Designing a Minibinder for Cytochrome c Oxidase Assembly Factor 6

The target, cytochrome c oxidase assembly factor 6 from Chloropicon: MTVEEVKQFARRKGRRACHDARDAFYKCLEDSGVPDWRRGDAVPRSCAKSRKAYESECPASWVVHFDQTYAHNKAVAQFLQEKVQQGGRRTS

The 89-residue starting binder: MSEVKREVERKVKRYKRQFRALRRLARRRRREGASKALDEEIEDRGDTLMERVMILMLELPEGITPEIKRILGRILMRINDILEELEAN

Predicted starting complex, target first:
């Protein structure tokens, strides 16, 4: 992004457009049955358009951050939902 | 390089203080509820600080440590969280 694009993004509430596009992409993932999608995974064909829009509306570093937060929140929610320790630690 | 680096460090310190002030306002809103005056102050300070942090990140000299980049990135995302919360009503 350029300095002028940053000023426009911050001043014109372009954040809302970015957030809406982000949410549309994540909704698409859930509607497509890919609840464990992570950054780096193939984007489902049915979500290619929403992914492209999301990447065009948001700064690239924000996309990285939001994708990491999405994956983290899904993993935490899955862990709590299972309520069972499957025996053993994961290391990585 | 050392003068440019010191200027960057001064800005980072200033923006951290401004973020802490913004965060105090956001915490007050959560405890005491929204008001027109409080919401306007949070939005104005948040928009201004976001612009400043984003511009600084674009203009960082190539010799800047990765830690400074990480600090600014975290501040930026936390500002966004506050402003997004404000917009959600």
């Amino acid at each position: 992004m350029t300095v002028e694009e940053v000023k426009q993004f911050a001043r014109r509430k372009g954040r809302r457009a970015c957030h809406d596009a982000r949410d549309a992409f994540y909704k698409c993932l859930e509607d497509s049955g890919v609840p464990d999608w992570r950054r780096g995974d193939a984007v489902p064909r049915s979500c290619a358009k929403s992914r492209k829009a999301y990447e065009s509306e948001c700064p690239a570093s924000w996309v990285v951050h939001f994708d990491q937060t999405y994956a983290h929140n899904k993993a935490v929610a899955q862990f709590l939902q299972e309520k069972v320790q499957q025996g053993g630690r994961r290391t990585s | 390089m050392s003068e440019v680096k010191r200027e960057v460090e001064r800005k980072v310190k200033r923006y951290k203080r401004q973020f802490r002030a913004l965060r105090r306002l956001a915490r007050r809103r959560r405890r005491e509820g929204a008001s027109k005056a409080l919401d306007e102050e949070i939005e104005d300070r948040g928009d201004t600080l976001m612009e400043r942090v984003m511009i600084l990140m674009l203009e960082l000299p190539e010799g800047i440590t990765p830690e400074i980049k990480r600090i600014l990135g975290r501040i930026l995302m936390r500002i966004n969280d506050i402003l997004e919360e404000l917009e959600a009503n």

The binder's second helix lay against the target's N-terminal stretch, including M1, V3, V6, K7 and F9. Its third helix met target H19, R22, W62 and H65, and both helices reached target R15. All structures and binding outcomes here were predicted from modelled interfaces, not measured. Each round mutated the binder and compared the variant with the reference, the best design up to that point.

Round 1. R52K exchanged one positive side chain for another at a helix 2 position with no steady target contact. The predicted consequence was essentially preserved binding, and the reference was kept. Lysine made no lasting contact either, which probably explains the indifference.

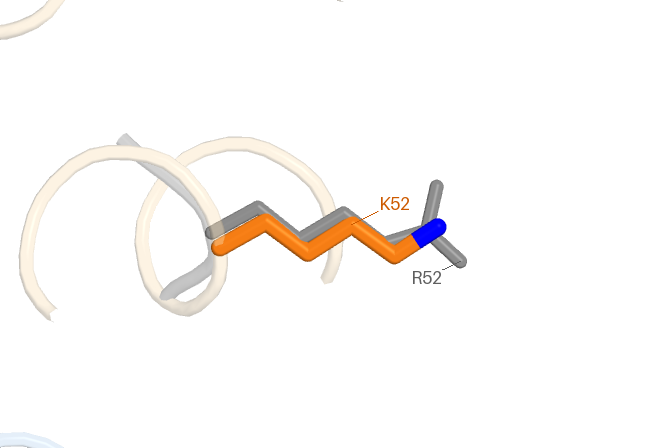
R52K, with no target residue near enough to draw; close-ups show the old side chain in gray, the new in orange and target residues in blue. These views use one predicted model apiece and draw its polar contacts as dashes; the discussion ignores those that don't recur across predictions.

Round 2. M54V shortened a helix 2 methionine that rested against target M1, V6 and F9. Binding dropped sharply, per the model, and the mutation was discarded. The variant could not be placed reliably on the target. Short, branched valine probably lacked the reach to fill this hydrophobic patch.

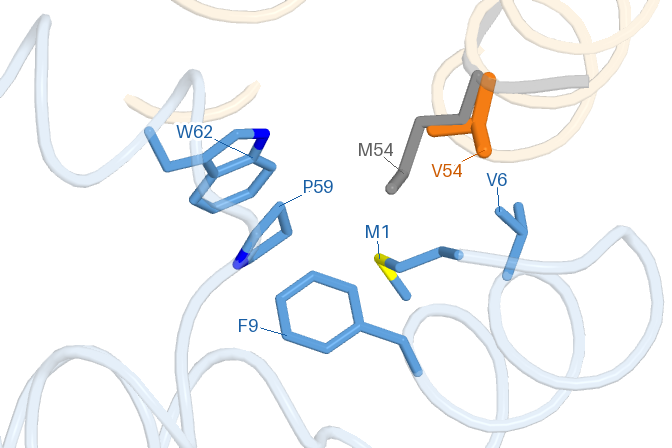
M54V overlaid on the reference pose, with target M1, V6, F9, P59 and W62.

Round 3. E84K reversed the charge of a helix 3 glutamate that lay against target H19 and formed a salt bridge with R22. The variant's predicted binding was far weaker than the reference's, so glutamate stayed. No convincing complex emerged, plausibly because attraction to R22 had become repulsion.

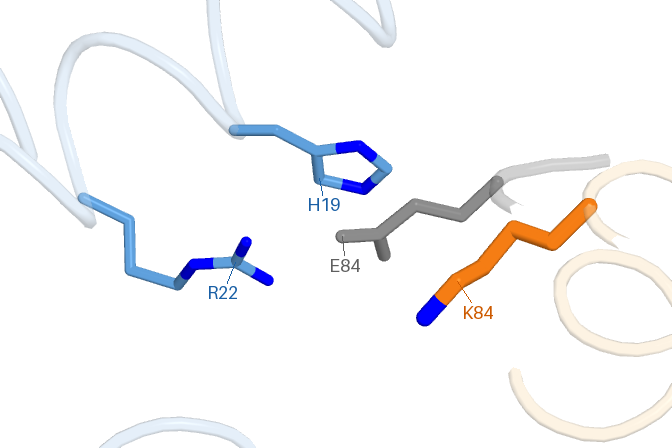
E84K beside target H19 and R22.

Round 4. M77L replaced a helix 3 methionine that touched target W62 and H65. The model estimated that this diminished binding, and it was set aside. Leucine kept both neighbors, and binder E87 gained a hydrogen bond to target H19, so the contacts did not explain the loss. Flexible methionine may simply have fitted the rings better.

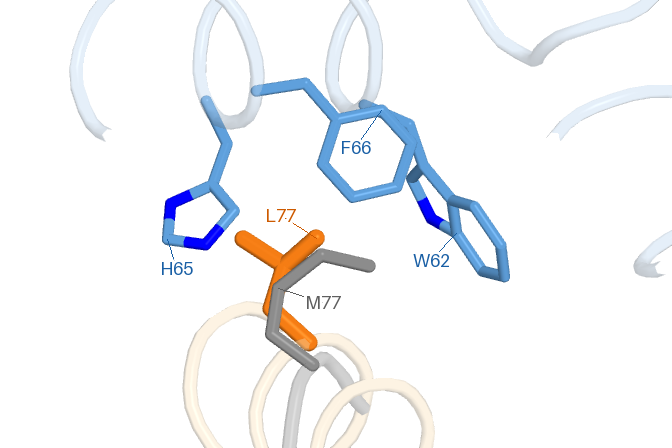
M77L with target W62, H65 and F66.

Round 5. E51I put a hydrophobic side chain in place of a helix 2 glutamate lying along target K7. The result was weakened binding in the model, and the reference stood. Isoleucine touched target K7 and A10, and binder M77 reached target F66. However, binder L58 lost target T2, and binder E84 came near the like-charged target D23. Removing an acid from beside a lysine may have outweighed the added packing.

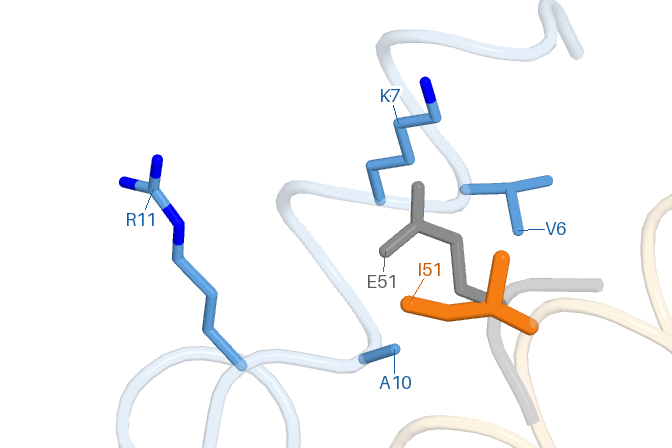
E51I with target V6, K7, A10 and R11.

Round 6. E87D shortened a helix 3 acid that formed a salt bridge with target R15. Binding rose, per the model, and this variant became the reference. Aspartate paired with target R12 instead, while binder L58 lost contact with target T2. The shorter acid may have sat more favorably among these arginines.

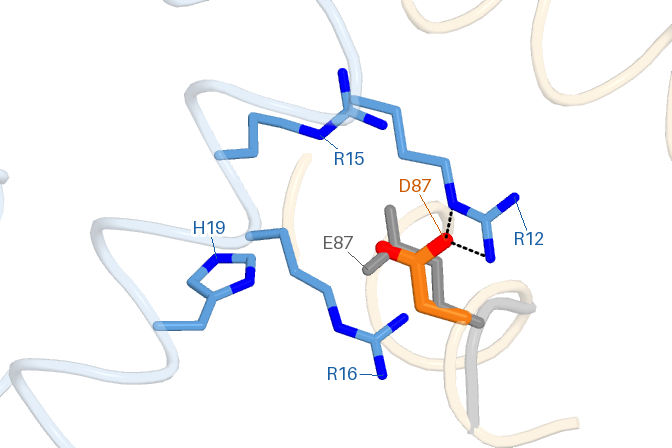
E87D with target R12, R15, R16 and H19.

Round 7. E51D shortened the glutamate beside target K7, and E84L removed the acid that met target H19 and R22. The double mutant was predicted to bind far more weakly than the reference, and neither mutation was kept. It found no dependable binding position. Leucine could not form the R22 salt bridge, a likely cost, though this round could not separate the two mutations.

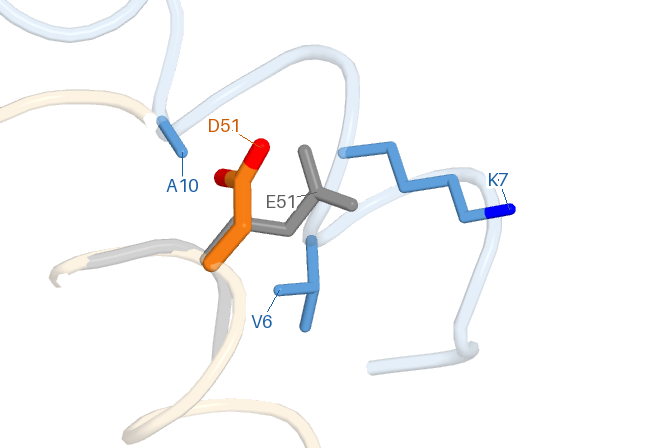
E51D overlaid on the reference pose, with target V6, K7 and A10.

Round 8. E43Q neutralized a glutamate that grazed target R12, while I55F enlarged a residue that had nestled against target V3 and K7, both mutations falling in helix 2. The model estimated that the pair greatly diminished binding, and both were dropped. The binder's placement became uncertain. Crowding by the ring or loss of the charge could have been responsible.

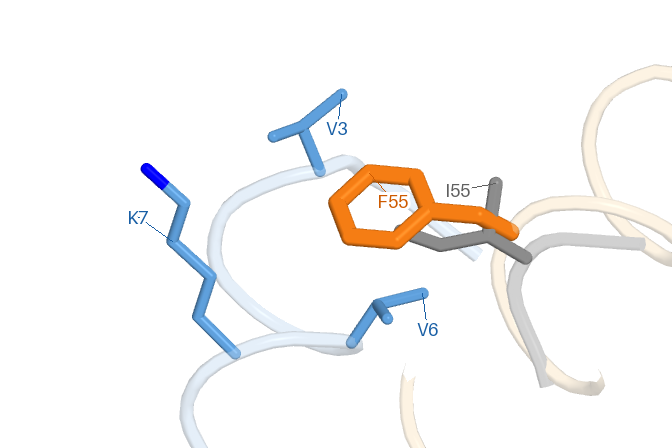
I55F with target V3, V6 and K7.

Round 9. D47E lengthened a helix 2 aspartate that formed a salt bridge with target R15. The predicted consequence was greatly strengthened binding, and the mutation joined E87D in the reference. Glutamate kept the bridge, lay against target R11 and R15, and hydrogen-bonded to the backbone of R12. Binder D87 also gained a bridge to target R15. The extra methylene apparently carried the charge far enough to engage the arginine-rich segment more fully.

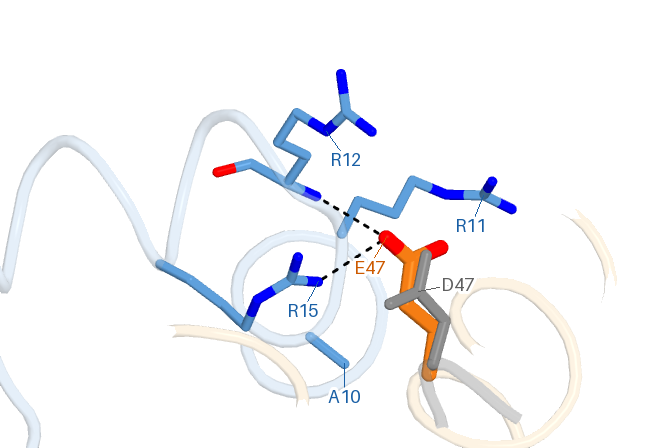
D47E with target A10, R11, R12 and R15.

Round 10. E43A trimmed the glutamate now brushing target R12 and R15, and L76Y enlarged a helix 3 leucine that touched target W62. Binding fell steeply, per the model, leaving the reference unchanged. No trustworthy complex was obtained. Tyrosine may have been too bulky, but, as in round 8, the accompanying loss of E43 clouded the cause.

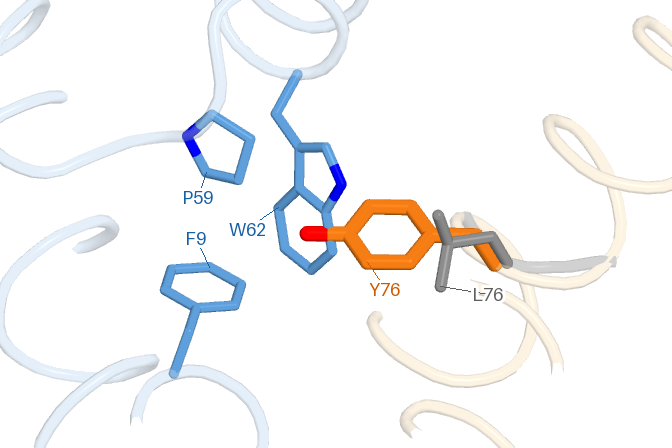
L76Y overlaid on the reference pose, with target F9, P59 and W62.

Round 11. E84P placed proline in helix 3, where glutamate had engaged target H19 and R22. The modelled association was far weaker than in the reference, and proline was rejected. It only grazed target H19 and left R22 without its bridge. Binder L76 lost target W62, and binder D87 lost its bridge to target R15. Besides removing the charge, proline probably distorted the helix.

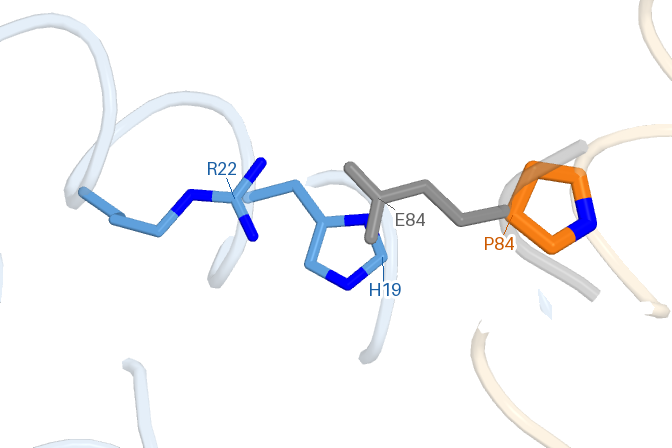
E84P beside target H19 and R22.

Round 12. M54V was tried again, now alongside E47 and D87, with the methionine still resting on target M1, V6 and F9. The model estimated a large loss of binding, so methionine remained. Again no reliable pose emerged, suggesting that the improved polar contacts could not compensate for poorer hydrophobic filling.

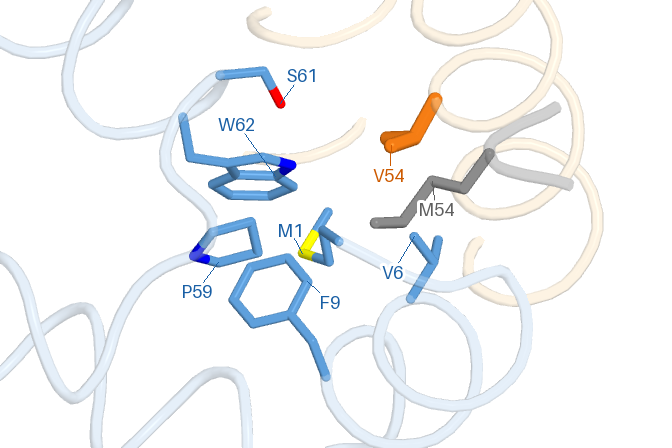
M54V with target M1, V6, F9, P59, S61 and W62.

Round 13. E84T put a small polar residue in place of the glutamate contacting target H19 and R22. The predicted effect was weakened binding, and the mutation was not retained. Threonine scarcely reached target H19 and made no bridge to R22. Binder D87 settled against target R12, but binder L76 lost target W62. Every replacement tried at position 84 had lacked a negative charge, which pointed to the salt bridge as important.

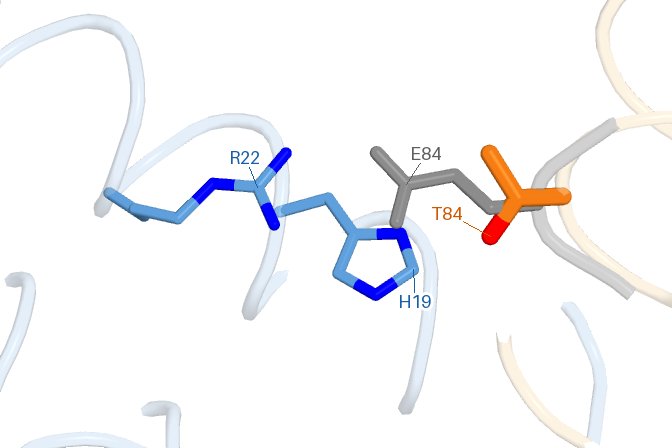
E84T beside target H19 and R22.

Round 14. G73F added a ring to helix 3 where glycine had no steady target contact. N80D charged an asparagine that hydrogen-bonded to target H19 and touched W62. Binding rose, per the model, and both mutations entered the reference. Phenylalanine lay against target S61, W62 and H65, and aspartate kept asparagine's contacts, although binder E84 drew near the acidic target D23. The new aromatic packing was a plausible source of the gain, but neither mutation was tested alone.

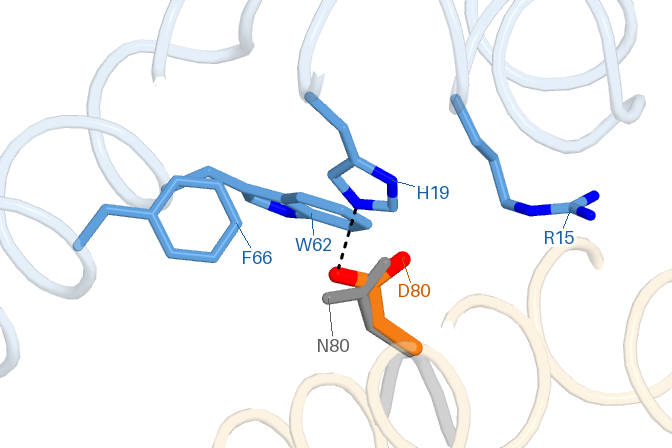
N80D with target R15, H19, W62 and F66.

Round 15. E51D, this time by itself, shortened the glutamate along target K7. The variant's computed binding was weaker than the reference's, so E51 stayed. Aspartate still touched target K7, and binder I55 regained contact with it, while binder M54 traded target M1 for W62. Taken with round 5, this suggested that position 51 needed length as well as charge.

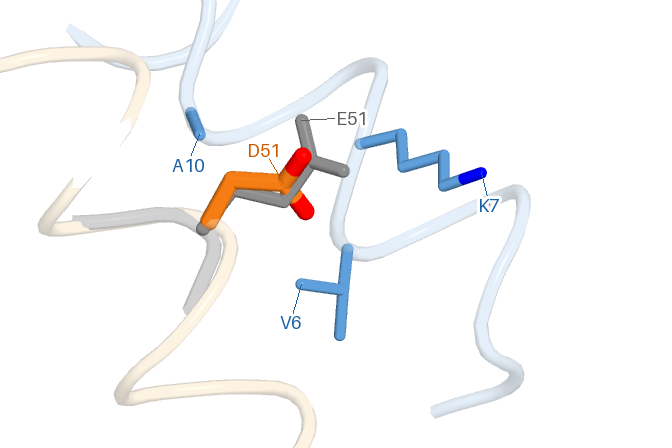
E51D with target V6, K7 and A10.

Round 16. D80T replaced the aspartate that met target H19 and W62, and L83Y enlarged a helix 3 leucine resting on target R15. The model estimated that binding was greatly diminished, and both were discarded. Threonine gave up target H19, hydrogen-bonding to W62 and touching F66 instead. Tyrosine stayed on target R15, but binder E47 and M50 both lost that arginine. Binder E43 now bridged to target R12 and R15, and binder M50 reached target F9. Disruption around R15 and H19 probably outweighed these gains, though neither mutation could be singled out.

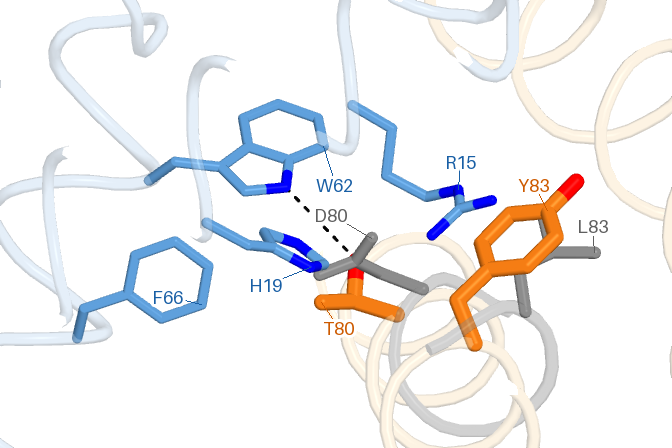
D80T and L83Y with target R15, H19, W62 and F66.

Round 17. D80E lengthened the aspartate that hydrogen-bonded to target H19 and touched W62. The consequence in the model was weakened binding, and aspartate was kept. Glutamate preserved those contacts and also leaned on H19, while binder E84 eased away from target D23. Binder F73, however, lost target W62. The longer acid may have nudged helix 3 out of its best fit.

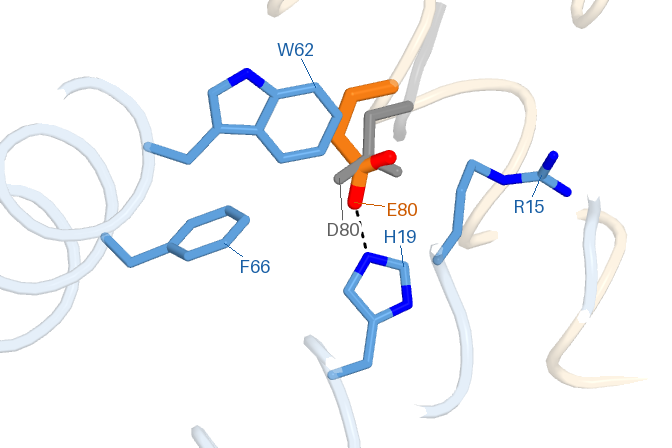
D80E with target R15, H19, W62 and F66.

The best design overall came from round 14 and carried D47E, G73F, N80D and E87D. It had a confidently modelled interface and was predicted to bind far better than the starting binder.

Final sequence: MSEVKREVERKVKRYKRQFRALRRLARRRRREGASKALDEEIEDRGETLMERVMILMLELPEGITPEIKRILFRILMRIDDILEELDAN

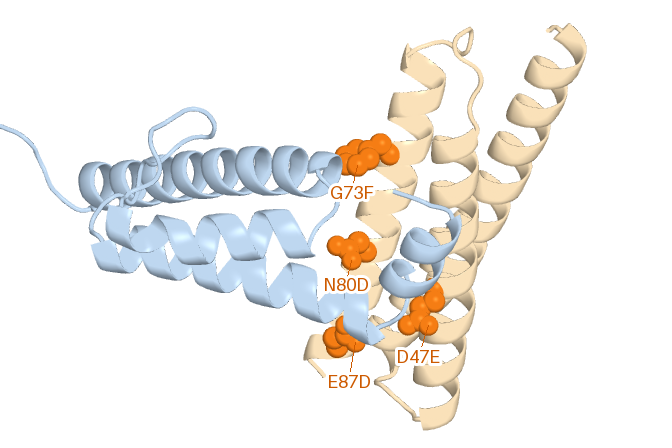
The whole final complex, with the target in pale blue, the binder in pale orange and side chains that differ from the start as orange spheres.

The predictions favored a binder that met this target's basic residues with acids of the proper length. Glutamate suited binder position 47, against target R11, R12 and R15, as well as position 51 beside target K7 and position 84 opposite target R22. Aspartate was preferred to glutamate at position 87, facing target R12 and R15, and at position 80, facing target H19.

Hydrophobic side chains carried the rest of the modelled interface. Binder M54, flanked by I55 and L58, covered the target's N-terminal patch. Binder M50, F73 and M77 gathered around target W62, and binder L83 rested on target R15. The predictions argued against valine at 54, leucine at 77, and any loss of the acids at 51 or 84, especially lysine or proline at 84. Aromatic rings at 55, 76 or 83, removal of the acid at 43 and threonine at 80 also warranted caution, although each was tested only alongside another mutation.